Biochemist: The target is a bacterial protein annotated as containing an alpha-L-rhamnosidase C-terminal domain.

Its sequence: MVRRSHTYVLALNELWSGEFESEPYEVSWAGEALIFVRTLWSEGLETAQARVQISPDGVHWCDEGSIVELVPAPGMTFQRVDRFGGWLRLAGTLPAGASVKAIAYVVAKE

Our starting 76-residue minibinder: DKEVEAYFTPEFIEKLKKAKYRKRIKYLREELRKVFKRFGIGAADRIIAILRRNFSDQMYKMFYYLVKEVVLEMKQ

Where does it sit?

Structural biologist: On an acidic patch formed by the target's strand residues E14, L15, E19, E21, W87 and R89 and its loops S22 to E26 and D57 to W61. The binder mainly uses helices 3 and 5. All structures and binding outcomes here are model predictions, not measurements.

Biochemist: What about Y21M+R24K+R29Q, in helix 3?

Structural biologist: Y21 lies against target E21 and P24 and hydrogen-bonds to E23, G58 and W61. R24 pairs with target E23, and R29 grazes target V59. The mutant is expected to be a much weaker binder. It cannot be placed reliably, so the cause is unclear, though methionine lacks tyrosine's ring and hydroxyl.

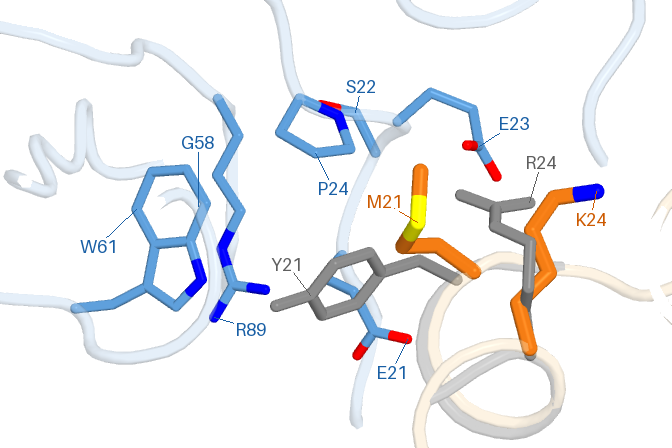
Y21M and R24K overlaid on the earlier pose near target E21, E23, P24 and W61, with old side chains gray, new ones orange and target residues blue. In every panel, a dashed line is a polar contact in that particular model; the discussion ignores those that don't recur across predictions.

Biochemist: And V4G+M59R?

Structural biologist: Neither V4, in helix 1, nor M59, in helix 5, has a lasting target contact. We expect a stronger binder, and this becomes the best design so far. R59 forms a salt bridge with target E23, plausibly the gain, although the changes are not separated.

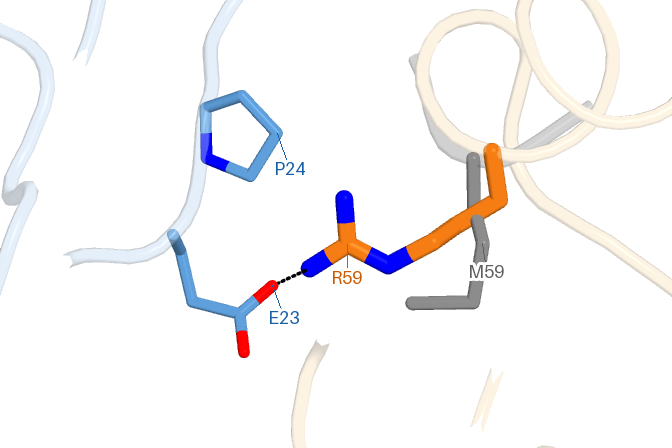
M59R beside target E23 and P24.

Biochemist: What does E69V do to that design?

Structural biologist: E69, in helix 5, hydrogen-bonds to target H60. A much weaker binder is expected. Valine only brushes target D57 and H60, and binder Y21 loses a bond to the target's V59 backbone. Losing the polar contact may contribute.

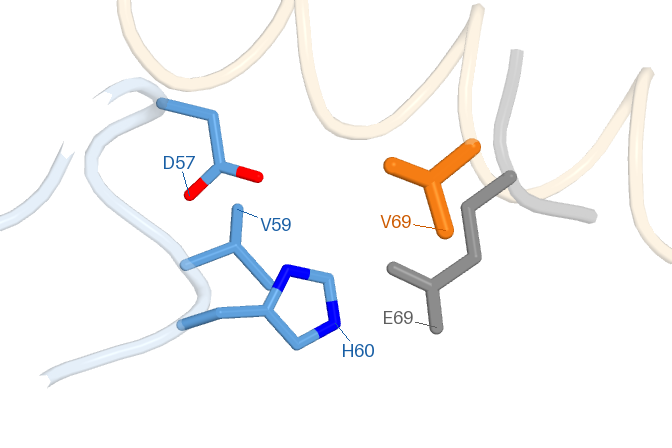
E69V near target D57, V59 and H60.

Biochemist: And Y65N, on the same helix?

Structural biologist: Y65 rests against target D57. This mutant is expected to be a stronger binder and is carried forward. Asparagine keeps the contact and adds a hydrogen bond to D57's backbone, so a small amide seems to suit this loop. Binder M62 also reaches target P24, and E69 settles against target H60, though near D57's like charge.

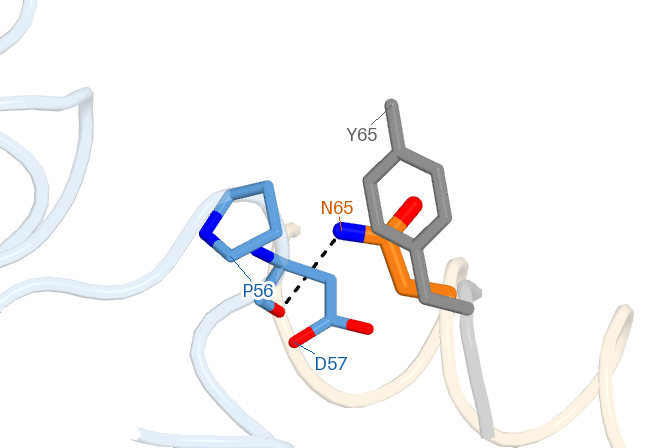
Y65N beside target P56 and D57.

Biochemist: How does M62S fare?

Structural biologist: M62, in helix 5, touches target P24, G58 and W87. The expectation is a weaker binder. Serine retains G58 and W87 but misses P24, so lost nonpolar contact may matter in this design.

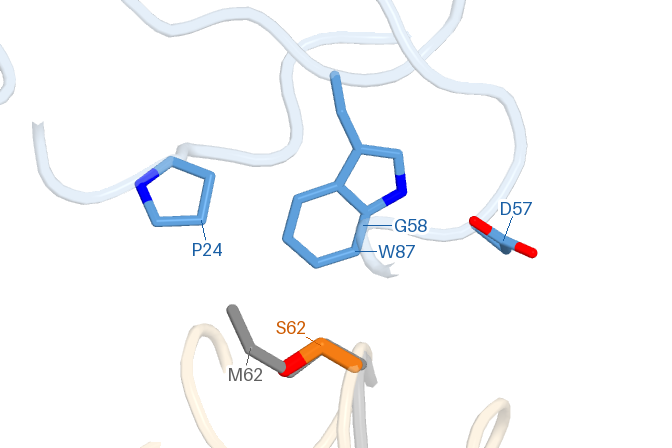
M62S among target P24, G58 and W87.

Biochemist: And Q58N+M62S?

Structural biologist: Besides M62's contacts, this involves Q58 in helix 5, which touches target Y25 and E26 and bonds to E26's backbone. It is expected to be a much weaker binder. N58 bonds to both the P24 and E26 backbones, but S62 again misses P24, and binder Y21 loses its bonds to target E23 and V59. The asparagine appears to deepen the serine's setback.

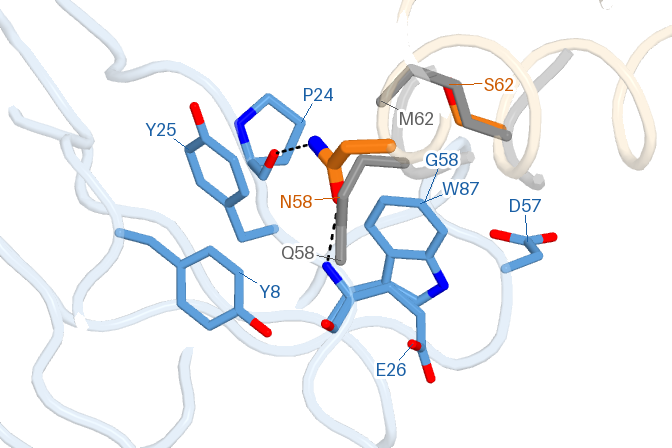
Q58N and M62S near target P24, Y25, E26 and W87.

Biochemist: What about Q58N+M62S+E69D?

Structural biologist: That also shortens E69, the partner of target H60. We expect a weaker binder than the best design so far, though less severely than with the pair alone. D69 hardly reaches H60 but escapes target D57's charge, and binder Y21 keeps its bond to target E23. Either might soften the loss.

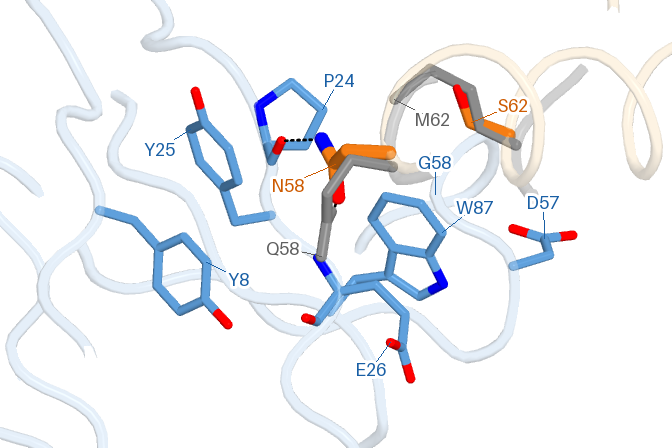
Q58N and M62S from the triple mutant, near target P24, Y25, E26 and W87.

Biochemist: And K23E+I25M+Q58N?

Structural biologist: Binder K23 and I25, in helix 3, make no persistent target contact, while Q58 holds target Y25 and E26. This is expected to be a stronger binder, and all three changes are kept. N58 bonds to the target's P24 and E26 backbones and touches Y25 and W87, M25 skims target G58 and V59, and the new glutamate stays clear. Binder Y21 again loses its E23 and V59 bonds, so that alone cannot explain the earlier setback. N58 may pay off beside M62, but no single change can take the credit.

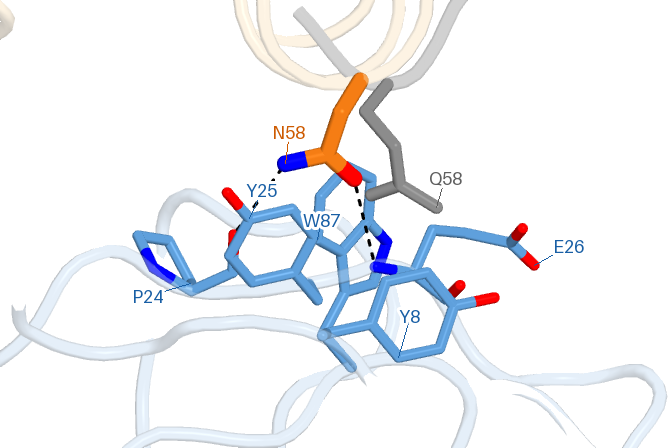
Q58N near target P24, Y25, E26 and W87.

Biochemist: What happens with R24H?

Structural biologist: R24 forms a salt bridge with target E23. With histidine, a much weaker binder is expected. Shorter and mostly uncharged, it scarcely meets E23, suggesting that the position needs reach and positive charge.

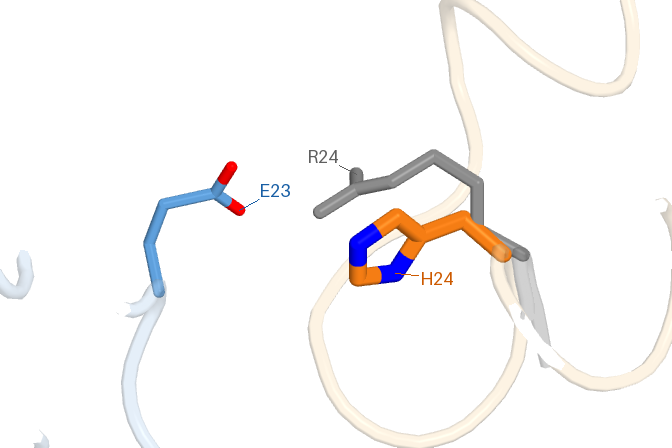
R24H beside target E23.

Biochemist: And R22T+R29K+E69P?

Structural biologist: R22, in helix 3, bridges target E19 and E21. R29 grazes target V59 and H60, and E69 bonds to H60. The mutant is expected to be a far weaker binder. T22 manages only a hydrogen bond to E21, K29 and P69 lose contact, and binder K20's salt bridge to target E14 breaks. Lost charge pairs probably hurt, and proline may disturb helix 5.

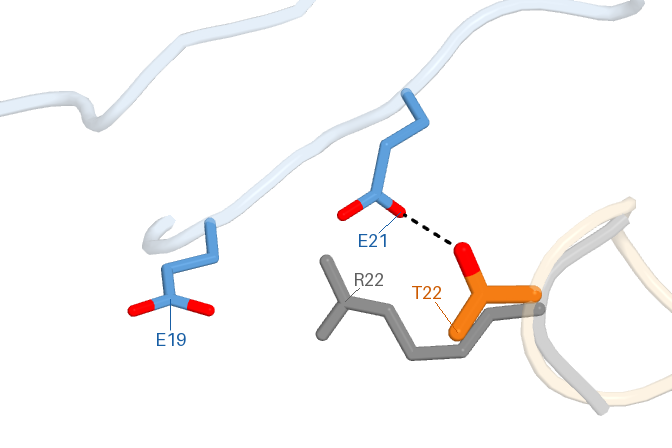
R22T beside target E19 and E21.

Biochemist: How about Y21K+K61Y+M62I?

Structural biologist: Y21 bonds to target G58 and W61, K61 in helix 5 pairs with target E26 and touches W87, and M62 covers target P24, G58 and W87. We expect a much weaker binder. No dependable pose emerges, perhaps because several anchors go at once.

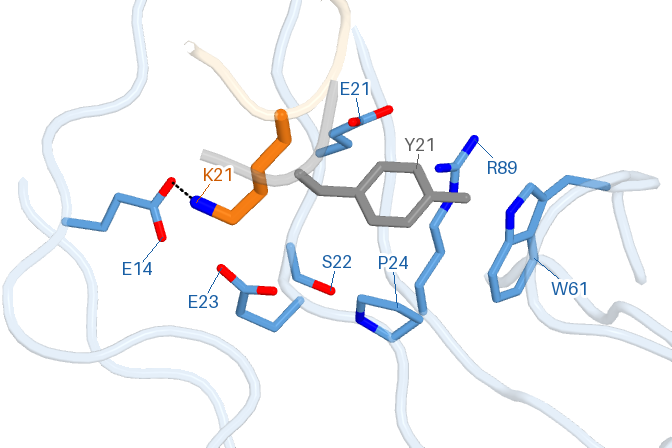
Y21K near target E21, E23, P24 and W61.

Biochemist: And K20H+R22Y+R29I?

Structural biologist: K20, in the loop before helix 3, pairs with target E14, R22 with target E19 and E21, and R29 lightly meets target V59 and H60. This is expected to be a far weaker binder. H20 hydrogen-bonds to E14, Y22 touches and bonds to E21, and I29 loses contact. Neutral contacts seem poor substitutes for salt bridges here.

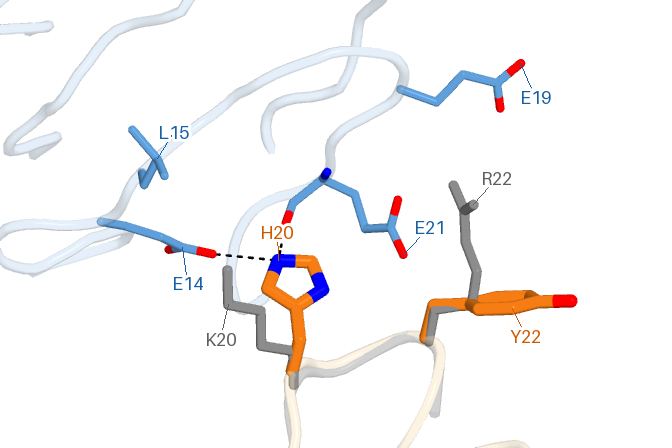
R22Y and K20H near target E14, L15, E19 and E21.

Biochemist: What of Y21N+R22G+N58D?

Structural biologist: Y21 holds target P24, G58 and W61, R22 pairs with target E19 and E21, and N58 bonds to the target's P24 and E26 backbones. A much weaker binder is expected, with no trustworthy placement. Losing ring and charge could contribute, as could aspartate's inability to donate side-chain hydrogen bonds.

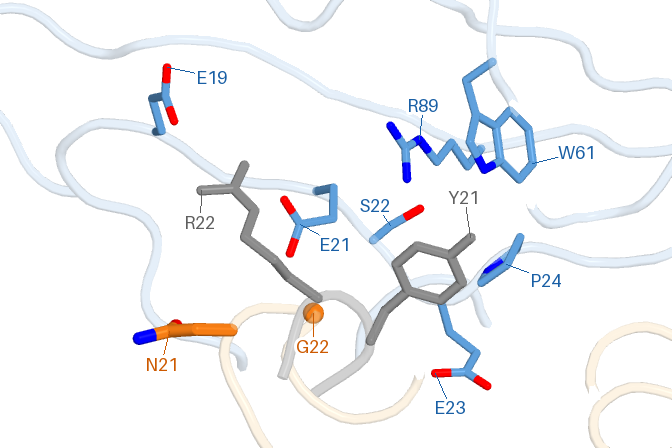
Y21N and R22G overlaid on the earlier pose near target E19, E21, P24 and W61.

Biochemist: And K61E?

Structural biologist: K61 pairs with target E26 and leans on W87. The reversal is expected to give a weaker binder. Glutamate still touches W87 but sits near E26, presumably turning attraction into repulsion.

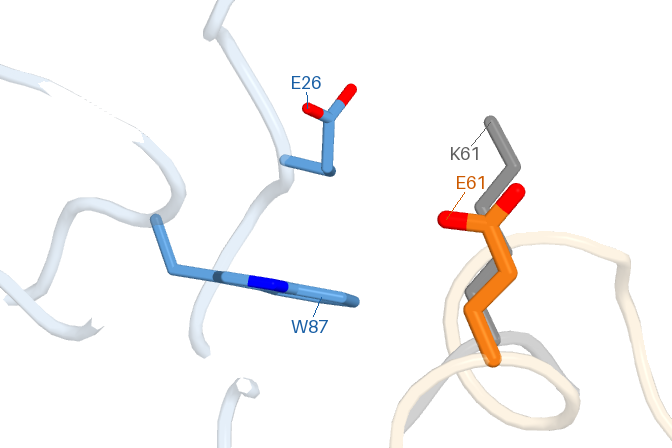
K61E beside target E26 and W87.

Biochemist: What does Y60F do?

Structural biologist: Y60, in helix 5, has no stable target contact. We expect about as strong a binder, and the tyrosine stays. Phenylalanine makes no contact either, so the hydroxyl seems dispensable.

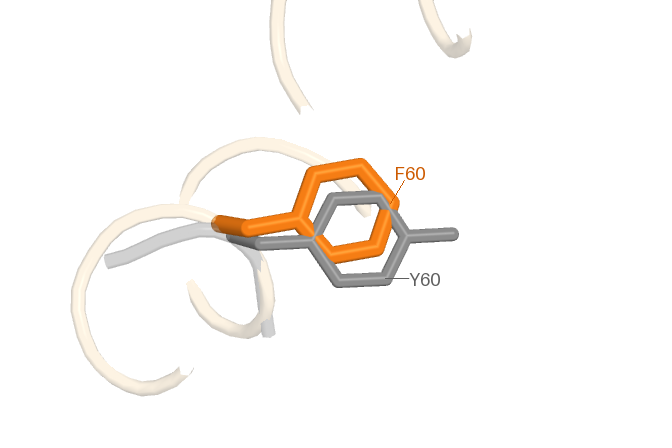
Y60F, with no target residue close enough to draw.

Biochemist: And Y21W+R22K+R24P?

Structural biologist: Y21 bonds to target G58 and W61, while the arginines pair with target E19, E21 and E23. This is expected to be a much weaker binder. Tryptophan touches target S22 to P24, W61 and R89 and bonds to S22's backbone, but tyrosine's bonds vanish. K22 merely touches E21, and the proline makes no contact and may strain helix 3. Broader contact apparently cannot offset those losses.

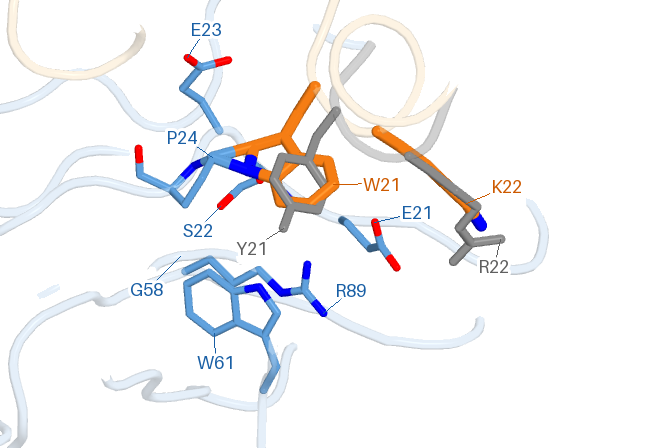
Y21W and R22K near target E21, S22, P24, W61 and R89.

Biochemist: How about D1G+R38K?

Structural biologist: Neither D1, at the N-terminus, nor R38, in helix 3, engages the target. An essentially equal binder is expected, and neither change is kept. The replacements also stay off the interface, which probably explains it.

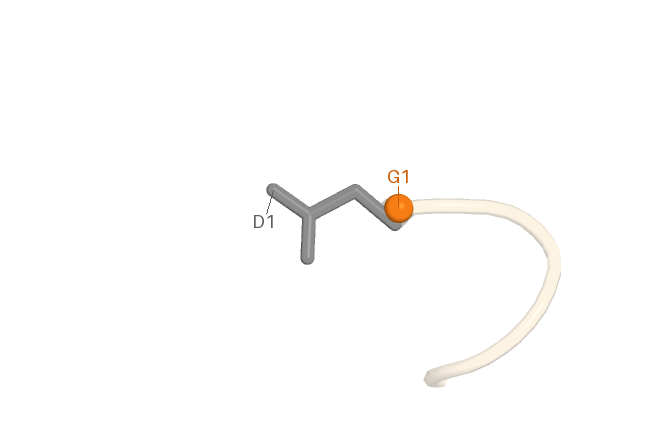
D1G, with no target residue near enough to show.

Biochemist: And K20S+L66E+E69D?

Structural biologist: K20 pairs with target E14, L66 in helix 5 rests on target V59, and E69 bonds to target H60. We expect a far weaker binder. S20 loses contact, E66 and D69 both meet V59, and D69 still bonds to H60. Binder Y21 loses its bonds to target G58 and W61, and M62 leaves G58. A missing salt bridge and charge against a valine may together shift the fit.

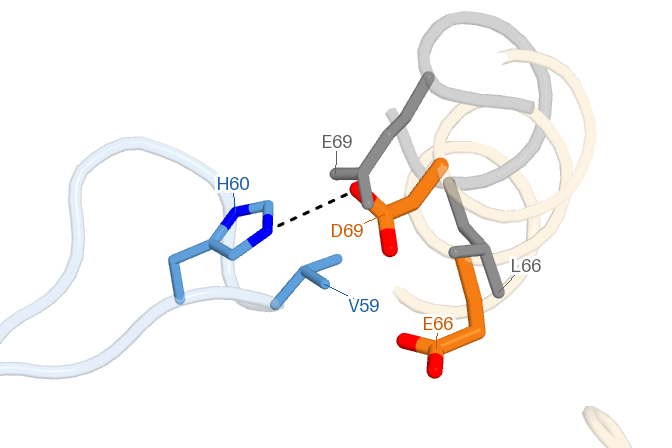
E69D and L66E near target V59 and H60.

Biochemist: What about Y27T+M62S?

Structural biologist: Y27, in helix 3, has no regular target contact, while M62 touches target P24, G58 and W87. This is expected to be about as strong a binder, and it is not adopted. T27 stays clear and S62 again misses P24. Binder Y21 regains its bond to target E23, while N58 trades its P24 bond and W87 contact for contacts with target Y8 and E26. The contacts don't clearly explain why serine is tolerated now, but methionine's value seems to depend on context.

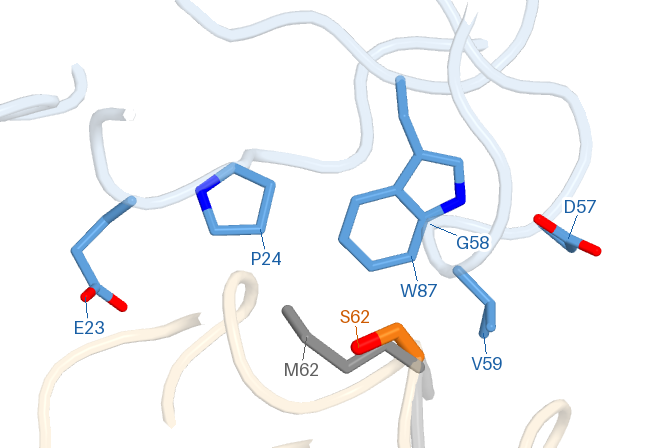
M62S near target P24, G58 and W87.

Biochemist: Which design is best overall?

Structural biologist: The one carrying V4G+K23E+I25M+Q58N+M59R+Y65N. It is expected to be a much stronger binder than the start, with a confidently modelled interface.

Its sequence: DKEGEAYFTPEFIEKLKKAKYRERMKYLREELRKVFKRFGIGAADRIIAILRRNFSDNRYKMFYNLVKEVVLEMKQ

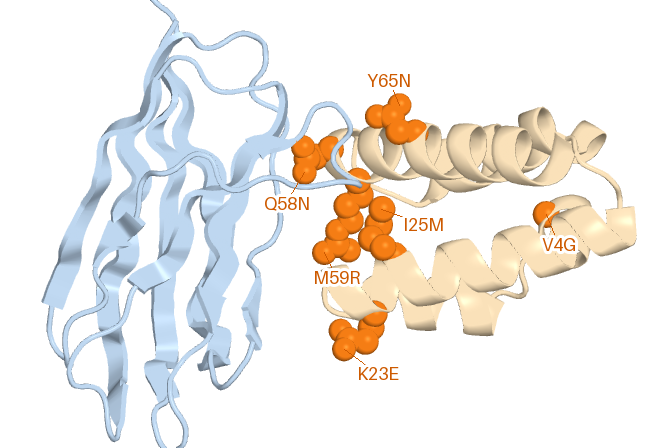
The final complex, with the target pale blue, the binder pale orange and side chains that differ from the start as orange spheres.

Biochemist: So what does this target want?

Structural biologist: The predictions favor long, positive side chains facing its glutamates: binder K20 at target E14, R22 at E19 and E21, R24 and R59 at E23, and K61 at E26. Single changes support R24 and K61 most directly. They also favor tyrosine at binder position 21, bonded to target G58 and W61, although it is only ever replaced alongside other changes.

Along helix 5, they favor asparagine at 65 and, in the right company, at 58, both bonding to target loop backbones. Nonpolar M62 and L66 suit the target's P24, W87 and V59, with serine at 62 sometimes tolerated, and E69 supplies a polar partner for target H60. Binder positions 1, 38 and 60 accept the substitutions tried. Avoid removing or reversing the interface's positive charges, putting valine at 69 and, more tentatively, placing proline in the contact helices or an acid at 66.